# Antibody changes against a glutathione S-transferase N-terminal domain protein

The target is an Acidobacteriota protein containing a glutathione S-transferase N-terminal domain, and the sequence here may be only part of it. The site spans helices, strands and loops.

Target: MANIKMYTTTWCGDCRSAKRFLRERGISYEEINIEEQEGAAEYVMSVNGGKRKVPTFEIDGRAFDLSPYDERKLRDELGLL

Starting antibody Fv: VH: QVQLQQSGADLVRPGASVKLSCTASGFTSTKNFFHWVKQRPEQGLEWIGRIYLGDGDTKYAPKFQDKATLTADTSSNTAYLQLSSLTSEDTAVYYCGRAHVINSWGQGTTLTVSS VL: DIVMTQSQKLMSTSVGDRVSITCKASQIVYFIVAWYQQKPGQSPKPLIYLASNRFTGVPDRFTGSGSGTDFTLTINNVQSDDLADYFCLQTFQDPNTFGAGTKLELK

The two are predicted to dock like this:
């Protein structure tokens, strides 16, 4: 599995749902809080048409958001059944 | 792993139009950015623009805004670059690239504009 | 438009050396910079994204660093196969813009 980065905020329901999905499957990821890391919010906006959508995932240069959370989209993007 | 297959080389006359294609395969998601990039001998790489396959949203570099038209067919996972009013300045290799930070490149399409 | 400047057009090196290729943005681009390798007659190959992350399959002798406006691609233990052009790209702001490239040749 490629290295997964998840851009989040502290209080984010969709982020919690995505983390639960990954935790239940033992899938590791790097969490980046866009309120704490310089440039992270700007990156998230750059891949989301100027909008601060969280969670936003980055995998090997490819980015997608789950705002709102969508399990099927997450499965498809990760190549899971 | 995503593979990008571009249409074959083309030889066209000045004043004509051409439509180049780029088809993605080998991935689980069809919605992503496709970029088009021009490369002339000894002149490096120039970004033409991008299209998002999901909703068809396009962005163009100002110098290509009146030259290029980007379209897409989500069902076939194919992006298109149409170049109009061709001149010798349009002779180049054209690449497609995928994802916001280009993580995959097509093999290139050589376009020759000659009288 | 953000100009990406690669101040060295040509660099000569030897197998086993460490080489650093630089790229400077005319405006802040945070970390939203990628590096590509291109050999004659071939399409670009991805090396580094978001300033410091290697794309899948890229050898660990390639490293990227920098943020803001100043970026560096470092090749450790240069191999003969590393003879190529190297380009930076910013995708933070439209139009996206490439550096003019740095050609790496072996002595």
């Amino acid at each position: 599995m490629a290295n997964i980065k998840m851009y989040t905020t502290t209080w984010c329901g969709d982020c919690r749902s995505a983390k639960r999905f990954l935790r239940e499957r033992g899938i590791s990821y790097e969490e980046i809080n866009i309120e704490e890391q310089e440039g992270a919010a700007e990156y998230v906006m750059s891949v989301n048409g100027g909008k601060r959508k969280v969670p936003t995932f980055e995998i090997d240069g490819r980015a997608f958001d789950l705002s709102p959370y969508d399990e099927r989209k997450l499965r498809d993007e990760l190549g899971l059944l | 792993q995503v593979q990008l297959q571009q249409s074959g080389a083309d030889l066209v006359r000045p004043g004509a139009s051409v439509k180049l294609s780029c088809t993605a395969s080998g991935f689980t998601s069809t919605k992503n950015f496709f970029h088009w990039v021009k490369q002339r001998p000894e002149q490096g790489l120039e970004w033409i623009g991008r299209i998002y396959l999901g909703d068809g949203d396009t962005k163009y570099a100002p110098k290509f805004q009146d030259k290029a038209t980007l379209t897409a067919d989500t069902s076939s996972n194919t992006a298109y670059l149409q170049l109009s009013s061709l001149t010798s300045e349009d002779t180049a290799v054209y690449y497609c690239g995928r994802a916001h930070v280009i993580n995959s490149w097509g093999q290139g399409t050589t376009l020759t504009v000659s009288s | 438009d953000i100009v990406m400047t690669q101040s060295q057009k040509l660099m000569s090196t030897s197998v086993g050396d460490r080489v650093s290729i630089t790229c400077k943005a005319s405006q802040i681009v945070y970390f939203i910079v990628a590096w590509y390798q291109q050999k004659p007659g071939q399409s670009p190959k991805p090396l580094i994204y978001l300033a410091s992350n290697r794309f899948t399959g890229v050898p660990d002798r390639f490293t990227g660093s920098g943020s803001g406006t100043d970026f560096t691609l470092t090749i450790n233990n240069v191999q003969s196969d590393d003879l190529a052009d190297y380009f930076c790209l910013q995708t933070f702001q439209d139009p996206n813009t490439f550096g003019a490239g740095t050609k790496l040749e072996l002595k």

HC and LC denote the antibody's heavy and light chains, each numbered sequentially. The target site includes a helical face around Tyr43, a strand-and-loop stretch from Glu58 to Phe64, and Glu77 near the C-terminus.

All structures and binding effects are computed and would need experiments to confirm them. Each variant is compared with the reference, the best design so far, and its changes are kept only if it becomes the new reference.

## HC phenylalanine 33 to glutamine

Would this change make a stronger or weaker binder?

Prediction: Neither; it is comparable to the reference. Both side chains only graze target Val47 from CDR-H1, so the ring seems to contribute little.

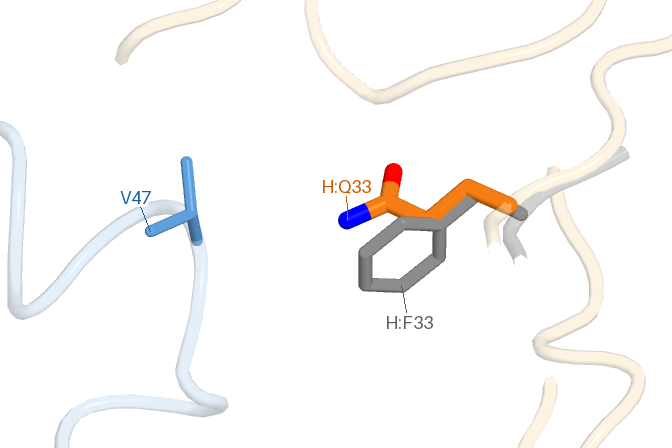
HC phenylalanine 33 to glutamine by target Val47, with the old side chain gray, the new orange and the target blue. These views use one predicted model apiece and draw its polar contacts as dashes; only those that persist from model to model count as bonds in the text.

## LC isoleucine 32 to arginine

Is the arginine variant going to bind worse?

Prediction: Yes, far worse. Ile32 in CDR-L1 rests against target Tyr43, whereas the variant has no reliable pose. A long, charged side chain probably suits this aromatic contact poorly.

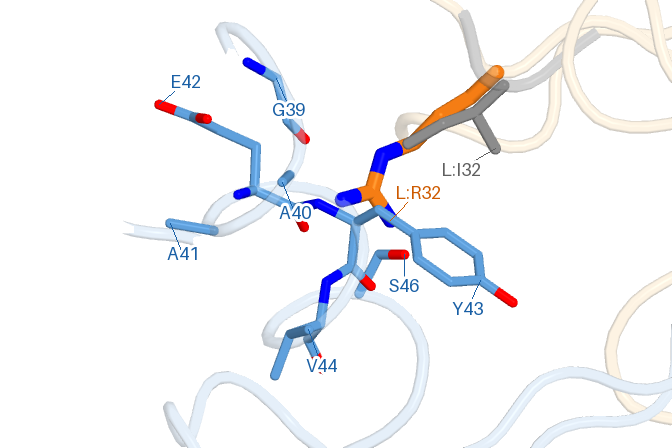
LC isoleucine 32 to arginine, overlaid on the earlier pose near target Glu42 and Tyr43.

## HC arginine 98 to lysine, LC tyrosine 30 to isoleucine and LC isoleucine 32 to methionine

What is the net effect on binding?

Prediction: A large loss. In the reference, HC Arg98 makes no stable target contact, LC Tyr30 lies against target Gly39 and Glu42, and LC Ile32 meets Tyr43. The variant's placement is uncertain. Disturbed CDR-L1 packing is plausible, but no single change can be blamed.

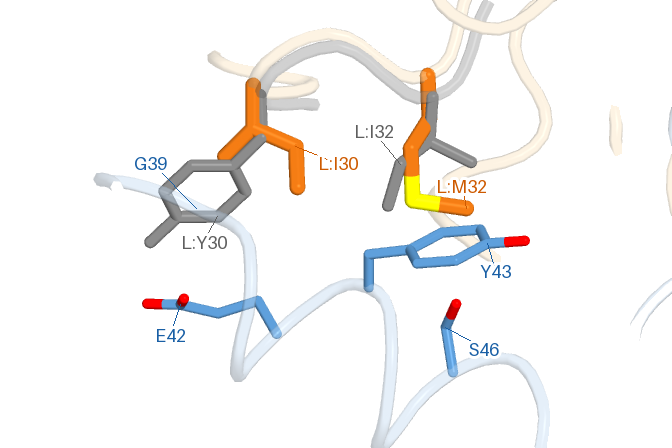
LC tyrosine 30 to isoleucine and isoleucine 32 to methionine near target Gly39, Glu42 and Tyr43.

## LC phenylalanine 55 to isoleucine

With isoleucine here, is the binder stronger or weaker?

Prediction: Much weaker. Phe55 in CDR-L2 presses against target Asp60, which isoleucine hardly reaches. A broad ring may cover this loop better than a branched side chain.

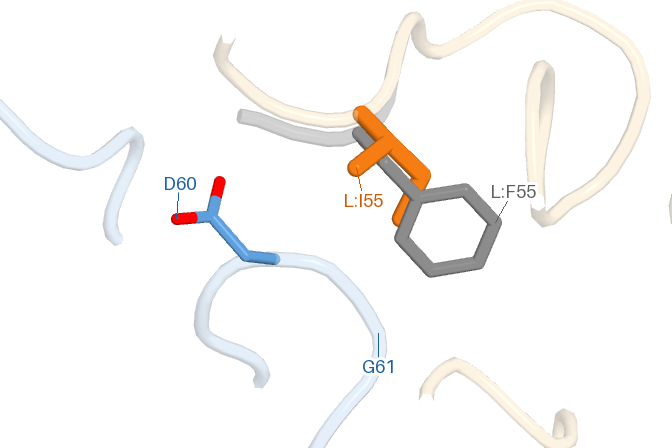
LC phenylalanine 55 to isoleucine beside target Asp60 and Gly61.

## LC phenylalanine 31 to aspartate

Will this variant bind the target worse?

Prediction: Yes, far worse. Phe31 in CDR-L1 covers target Gly39, Ala40 and Tyr43, and the aspartate variant cannot be placed with confidence. It likely forfeits nonpolar packing while bringing negative charge near target glutamates.

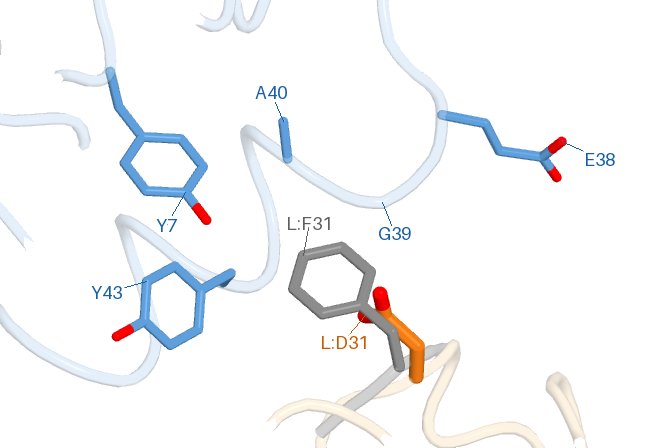
LC phenylalanine 31 to aspartate near target Gly39, Ala40 and Tyr43.

## LC phenylalanine 55 to histidine

What does this change do to binding overall?

Prediction: A large loss. The phenylalanine contact with target Asp60 gives way to an uncertain pose. Histidine is flat but smaller and more polar, so this result and the isoleucine one suggest a need for a sizeable nonpolar ring.

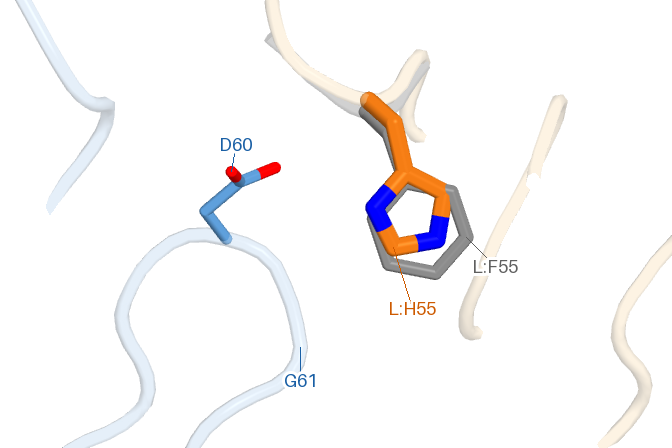
LC phenylalanine 55 to histidine beside target Asp60 and Gly61.

## LC phenylalanine 31 to tryptophan

Would tryptophan give a stronger or weaker binder?

Prediction: Much weaker. No dependable pose emerges to replace the phenylalanine's fit against target Gly39, Ala40 and Tyr43. Since aspartate also fares badly, this spot seems to demand both nonpolar character and the right size.

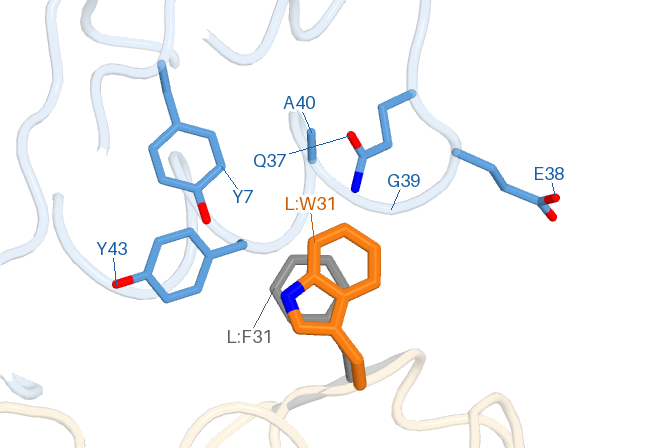
LC phenylalanine 31 to tryptophan near target Tyr7, Gly39, Ala40 and Tyr43.

## LC tyrosine 30 to phenylalanine, phenylalanine 92 to leucine and asparagine 96 to histidine

Is this triple variant going to bind worse?

Prediction: No, better, and it becomes the reference. LC Phe30 keeps the contacts with target Gly39 and Glu42 and adds Glu38. In CDR-L3, Leu92 settles against Glu42, where phenylalanine only brushes Glu42 and Ser46. Neither residue at LC 96 holds a target contact. Closer packing may explain the gain, though this comparison cannot apportion it.

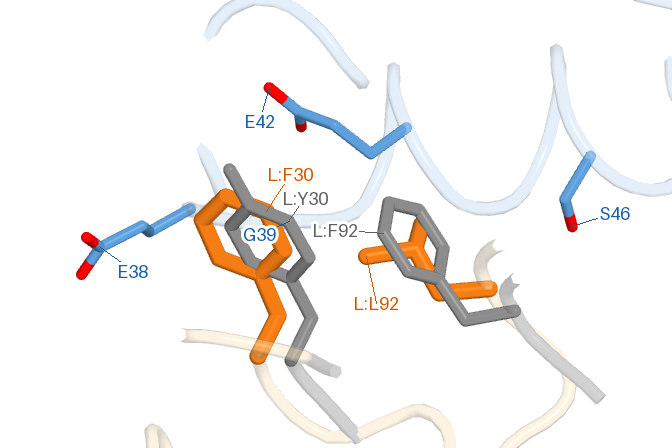
LC tyrosine 30 to phenylalanine and phenylalanine 92 to leucine by target Glu38, Gly39, Glu42 and Ser46.

## LC leucine 92 to phenylalanine

What is the net effect of reversing this one change?

Prediction: A loss in binding. This isolates a benefit of Leu92 in the current reference. Both residues lie against target Glu42, so the contacts do not reveal why.

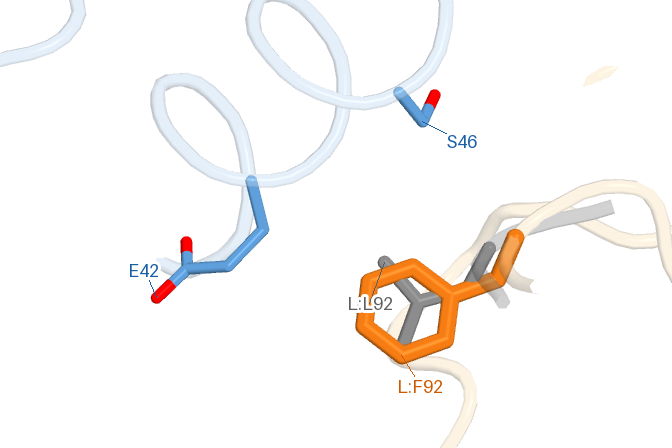
LC leucine 92 to phenylalanine near target Glu42 and Ser46.

## LC leucine 50 to phenylalanine

Would you call this variant a stronger or weaker binder?

Prediction: Much weaker. Leu50 in CDR-L2 fits against target Tyr43 and Glu58, where helix meets strand. With phenylalanine the pose is unresolved, perhaps because a rigid ring crowds that junction.

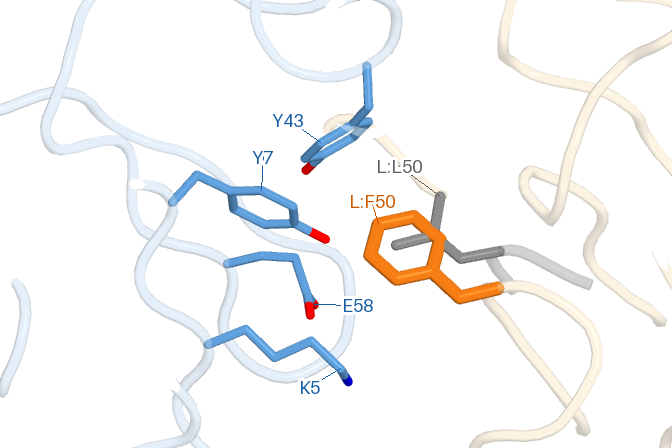
LC leucine 50 to phenylalanine near target Tyr43 and Glu58.

## HC lysine 31 to serine and phenylalanine 33 to glutamine

Will this pair make binding worse?

Prediction: No, better, and both changes enter the reference. HC Lys31 only skims target Glu77, while serine hydrogen-bonds to it and contacts Phe64. HC 33 still just grazes Val47. Elsewhere, HC Phe27 gains contact with Glu77, HC Asn32 loses contact with Arg62, and HC His100 loses its hydrogen bond to the Ser46 backbone. Glutamine alone makes little difference in the earlier variant, which points toward serine, although the two may cooperate.

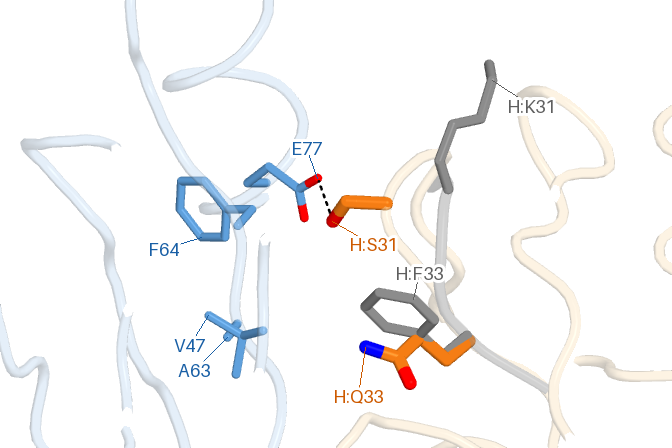
HC lysine 31 to serine and phenylalanine 33 to glutamine near target Val47, Phe64 and Glu77.

## LC tyrosine 49 to lysine

What is the net effect of lysine here?

Prediction: A large loss in binding. Framework residue Tyr49 lies against target Glu58, Asp60 and Gly61, but the variant has no trustworthy pose. Despite the nearby acids, burying a charge here may cost more than it returns.

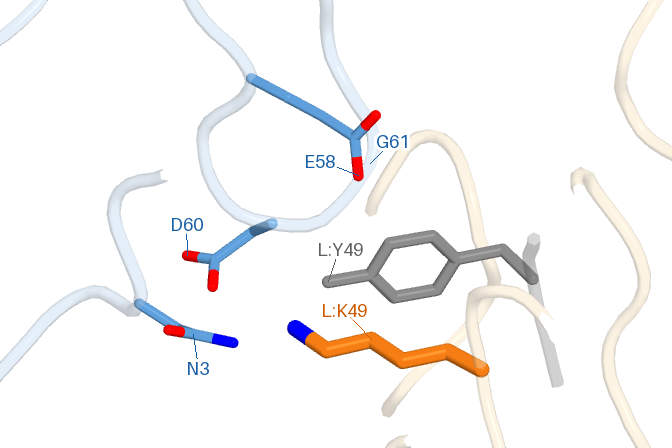
LC tyrosine 49 to lysine near target Glu58, Asp60 and Gly61.

## HC tyrosine 52 to arginine

Would this change strengthen or weaken the binder?

Prediction: Strengthen it, making this the reference. Tyr52 in CDR-H2 hydrogen-bonds to the target Val47 backbone, whereas arginine has only glancing contact with Val47. HC Ser31 also loses contact with Phe64. These losses leave the gain unexplained.

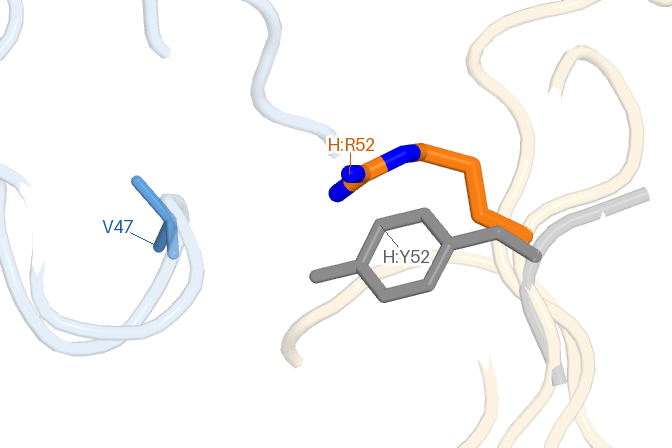
HC tyrosine 52 to arginine beside target Val47.

## HC serine 31 to leucine and LC leucine 92 to phenylalanine

Is this double variant going to bind worse?

Prediction: Yes, worse. HC Leu31 touches target Lys73 but cannot make serine's hydrogen bond to Glu77. LC 92 stays against Glu42, while HC Phe27 loses Arg62 and LC Phe30 loses Glu38. The missing bond may matter, but LC Phe92 is already unfavorable alone, so leucine's share is unclear.

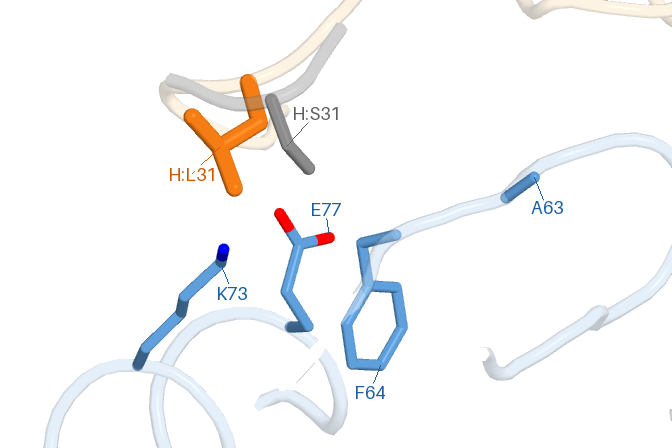
HC serine 31 to leucine near target Phe64, Lys73 and Glu77.

## LC tyrosine 49 to valine

What is the net effect of valine here?

Prediction: A gain in binding, and valine joins the reference. In the outgoing reference, tyrosine contacts target Glu58, Asp60 and Gly61 and hydrogen-bonds to Glu58 and the Asp60 backbone. Valine merely brushes Glu58 and Gly61, so contacts do not account for the gain. A compact, uncharged residue may ease crowding without the burial cost suspected for lysine.

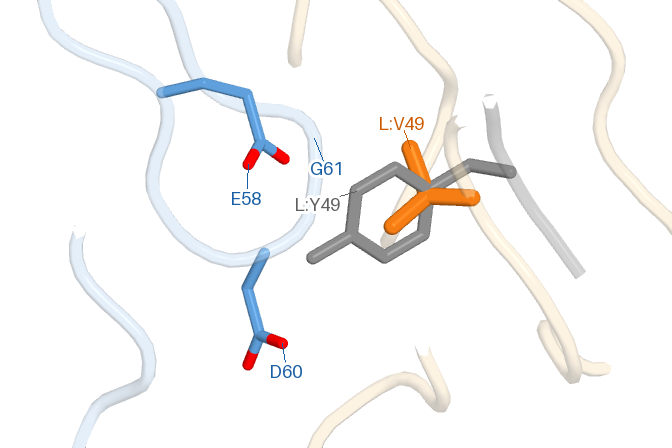
LC tyrosine 49 to valine near target Glu58, Asp60 and Gly61.

## LC leucine 92 to tyrosine

Would tyrosine make a stronger or weaker binder?

Prediction: Neither, so leucine stays. Tyrosine keeps the contact with target Glu42, while LC Phe30 loses Glu38. Because tyrosine is tolerated, ring size alone seems not to explain phenylalanine's poorer showing.

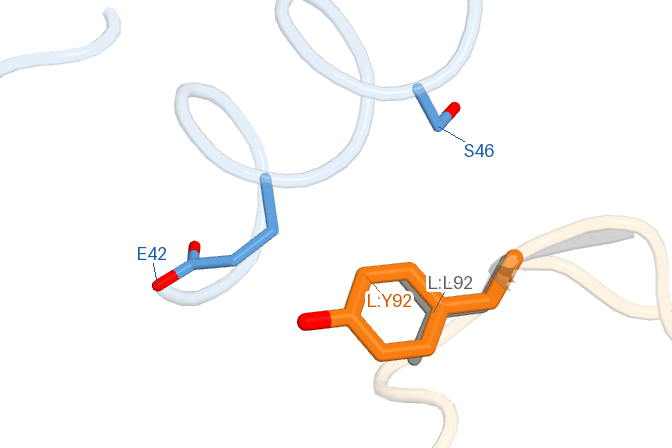
LC leucine 92 to tyrosine near target Glu42 and Ser46.

## HC phenylalanine 27 to leucine, LC arginine 54 to phenylalanine and LC leucine 92 to threonine

Will these changes make binding worse?

Prediction: Yes, far worse. The pose shifts. HC Phe27 spans target Arg62, Asp76, Glu77 and Gly79, while leucine holds no lasting contact. LC Thr92 gives up Glu42 and only skims Ser46, and either residue at LC 54 just grazes Asp60. Lost packing is a likely cause, but the changes cannot be separated.

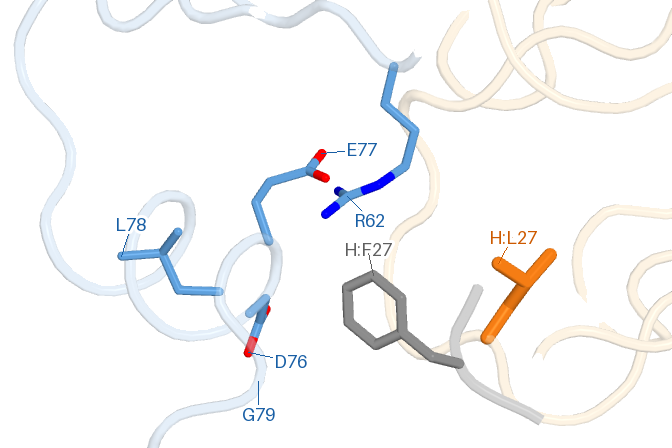
HC phenylalanine 27 to leucine near target Arg62, Asp76, Glu77 and Gly79.

## What this target wants from a binder

The best design is the reference established by LC tyrosine 49 to valine. It also carries HC Ser31, Gln33 and Arg52 and LC Phe30, Leu92 and His96. It is predicted to bind far better than the start, with a confidently modelled interface.

Final design: VH: QVQLQQSGADLVRPGASVKLSCTASGFTSTSNQFHWVKQRPEQGLEWIGRIRLGDGDTKYAPKFQDKATLTADTSSNTAYLQLSSLTSEDTAVYYCGRAHVINSWGQGTTLTVSS VL: DIVMTQSQKLMSTSVGDRVSITCKASQIVFFIVAWYQQKPGQSPKPLIVLASNRFTGVPDRFTGSGSGTDFTLTINNVQSDDLADYFCLQTLQDPHTFGAGTKLELK

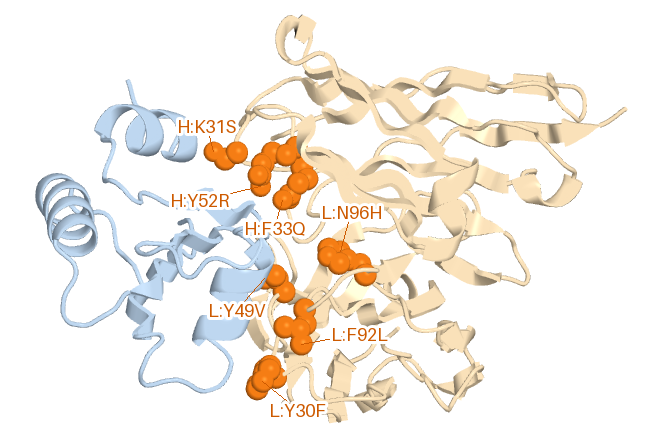
The final complex, with the target pale blue, the binder pale orange and side chains that differ from the start as orange spheres.

The predictions favor closely fitted nonpolar side chains over target Glu38 to Tyr43: LC Phe30, Phe31, Ile32, Leu50 and Leu92, with tyrosine tolerated at 92. Around target Asp60, they favor the ring of LC Phe55 and a compact valine at LC 49. Hydrogen bonds from LC Thr56 and HC Asn103 to Asp60, LC Asn53 to Lys5, and the HC His100 and Val101 backbone to Gly61 are present but untested.

At target Glu77, the favored design offers small hydrogen-bonding side chains, HC Ser29 and Ser31, beside the ring of HC Phe27, though none is tested alone. HC Arg52 is preferred without an evident contact to explain it.

The predictions argue against aspartate at LC 31, arginine at LC 32, lysine at LC 49, larger side chains at LC 31 or 50, isoleucine or histidine at LC 55, and phenylalanine at LC 92. Even on this acid-rich surface, they do not reliably reward added positive charge or extra contacts.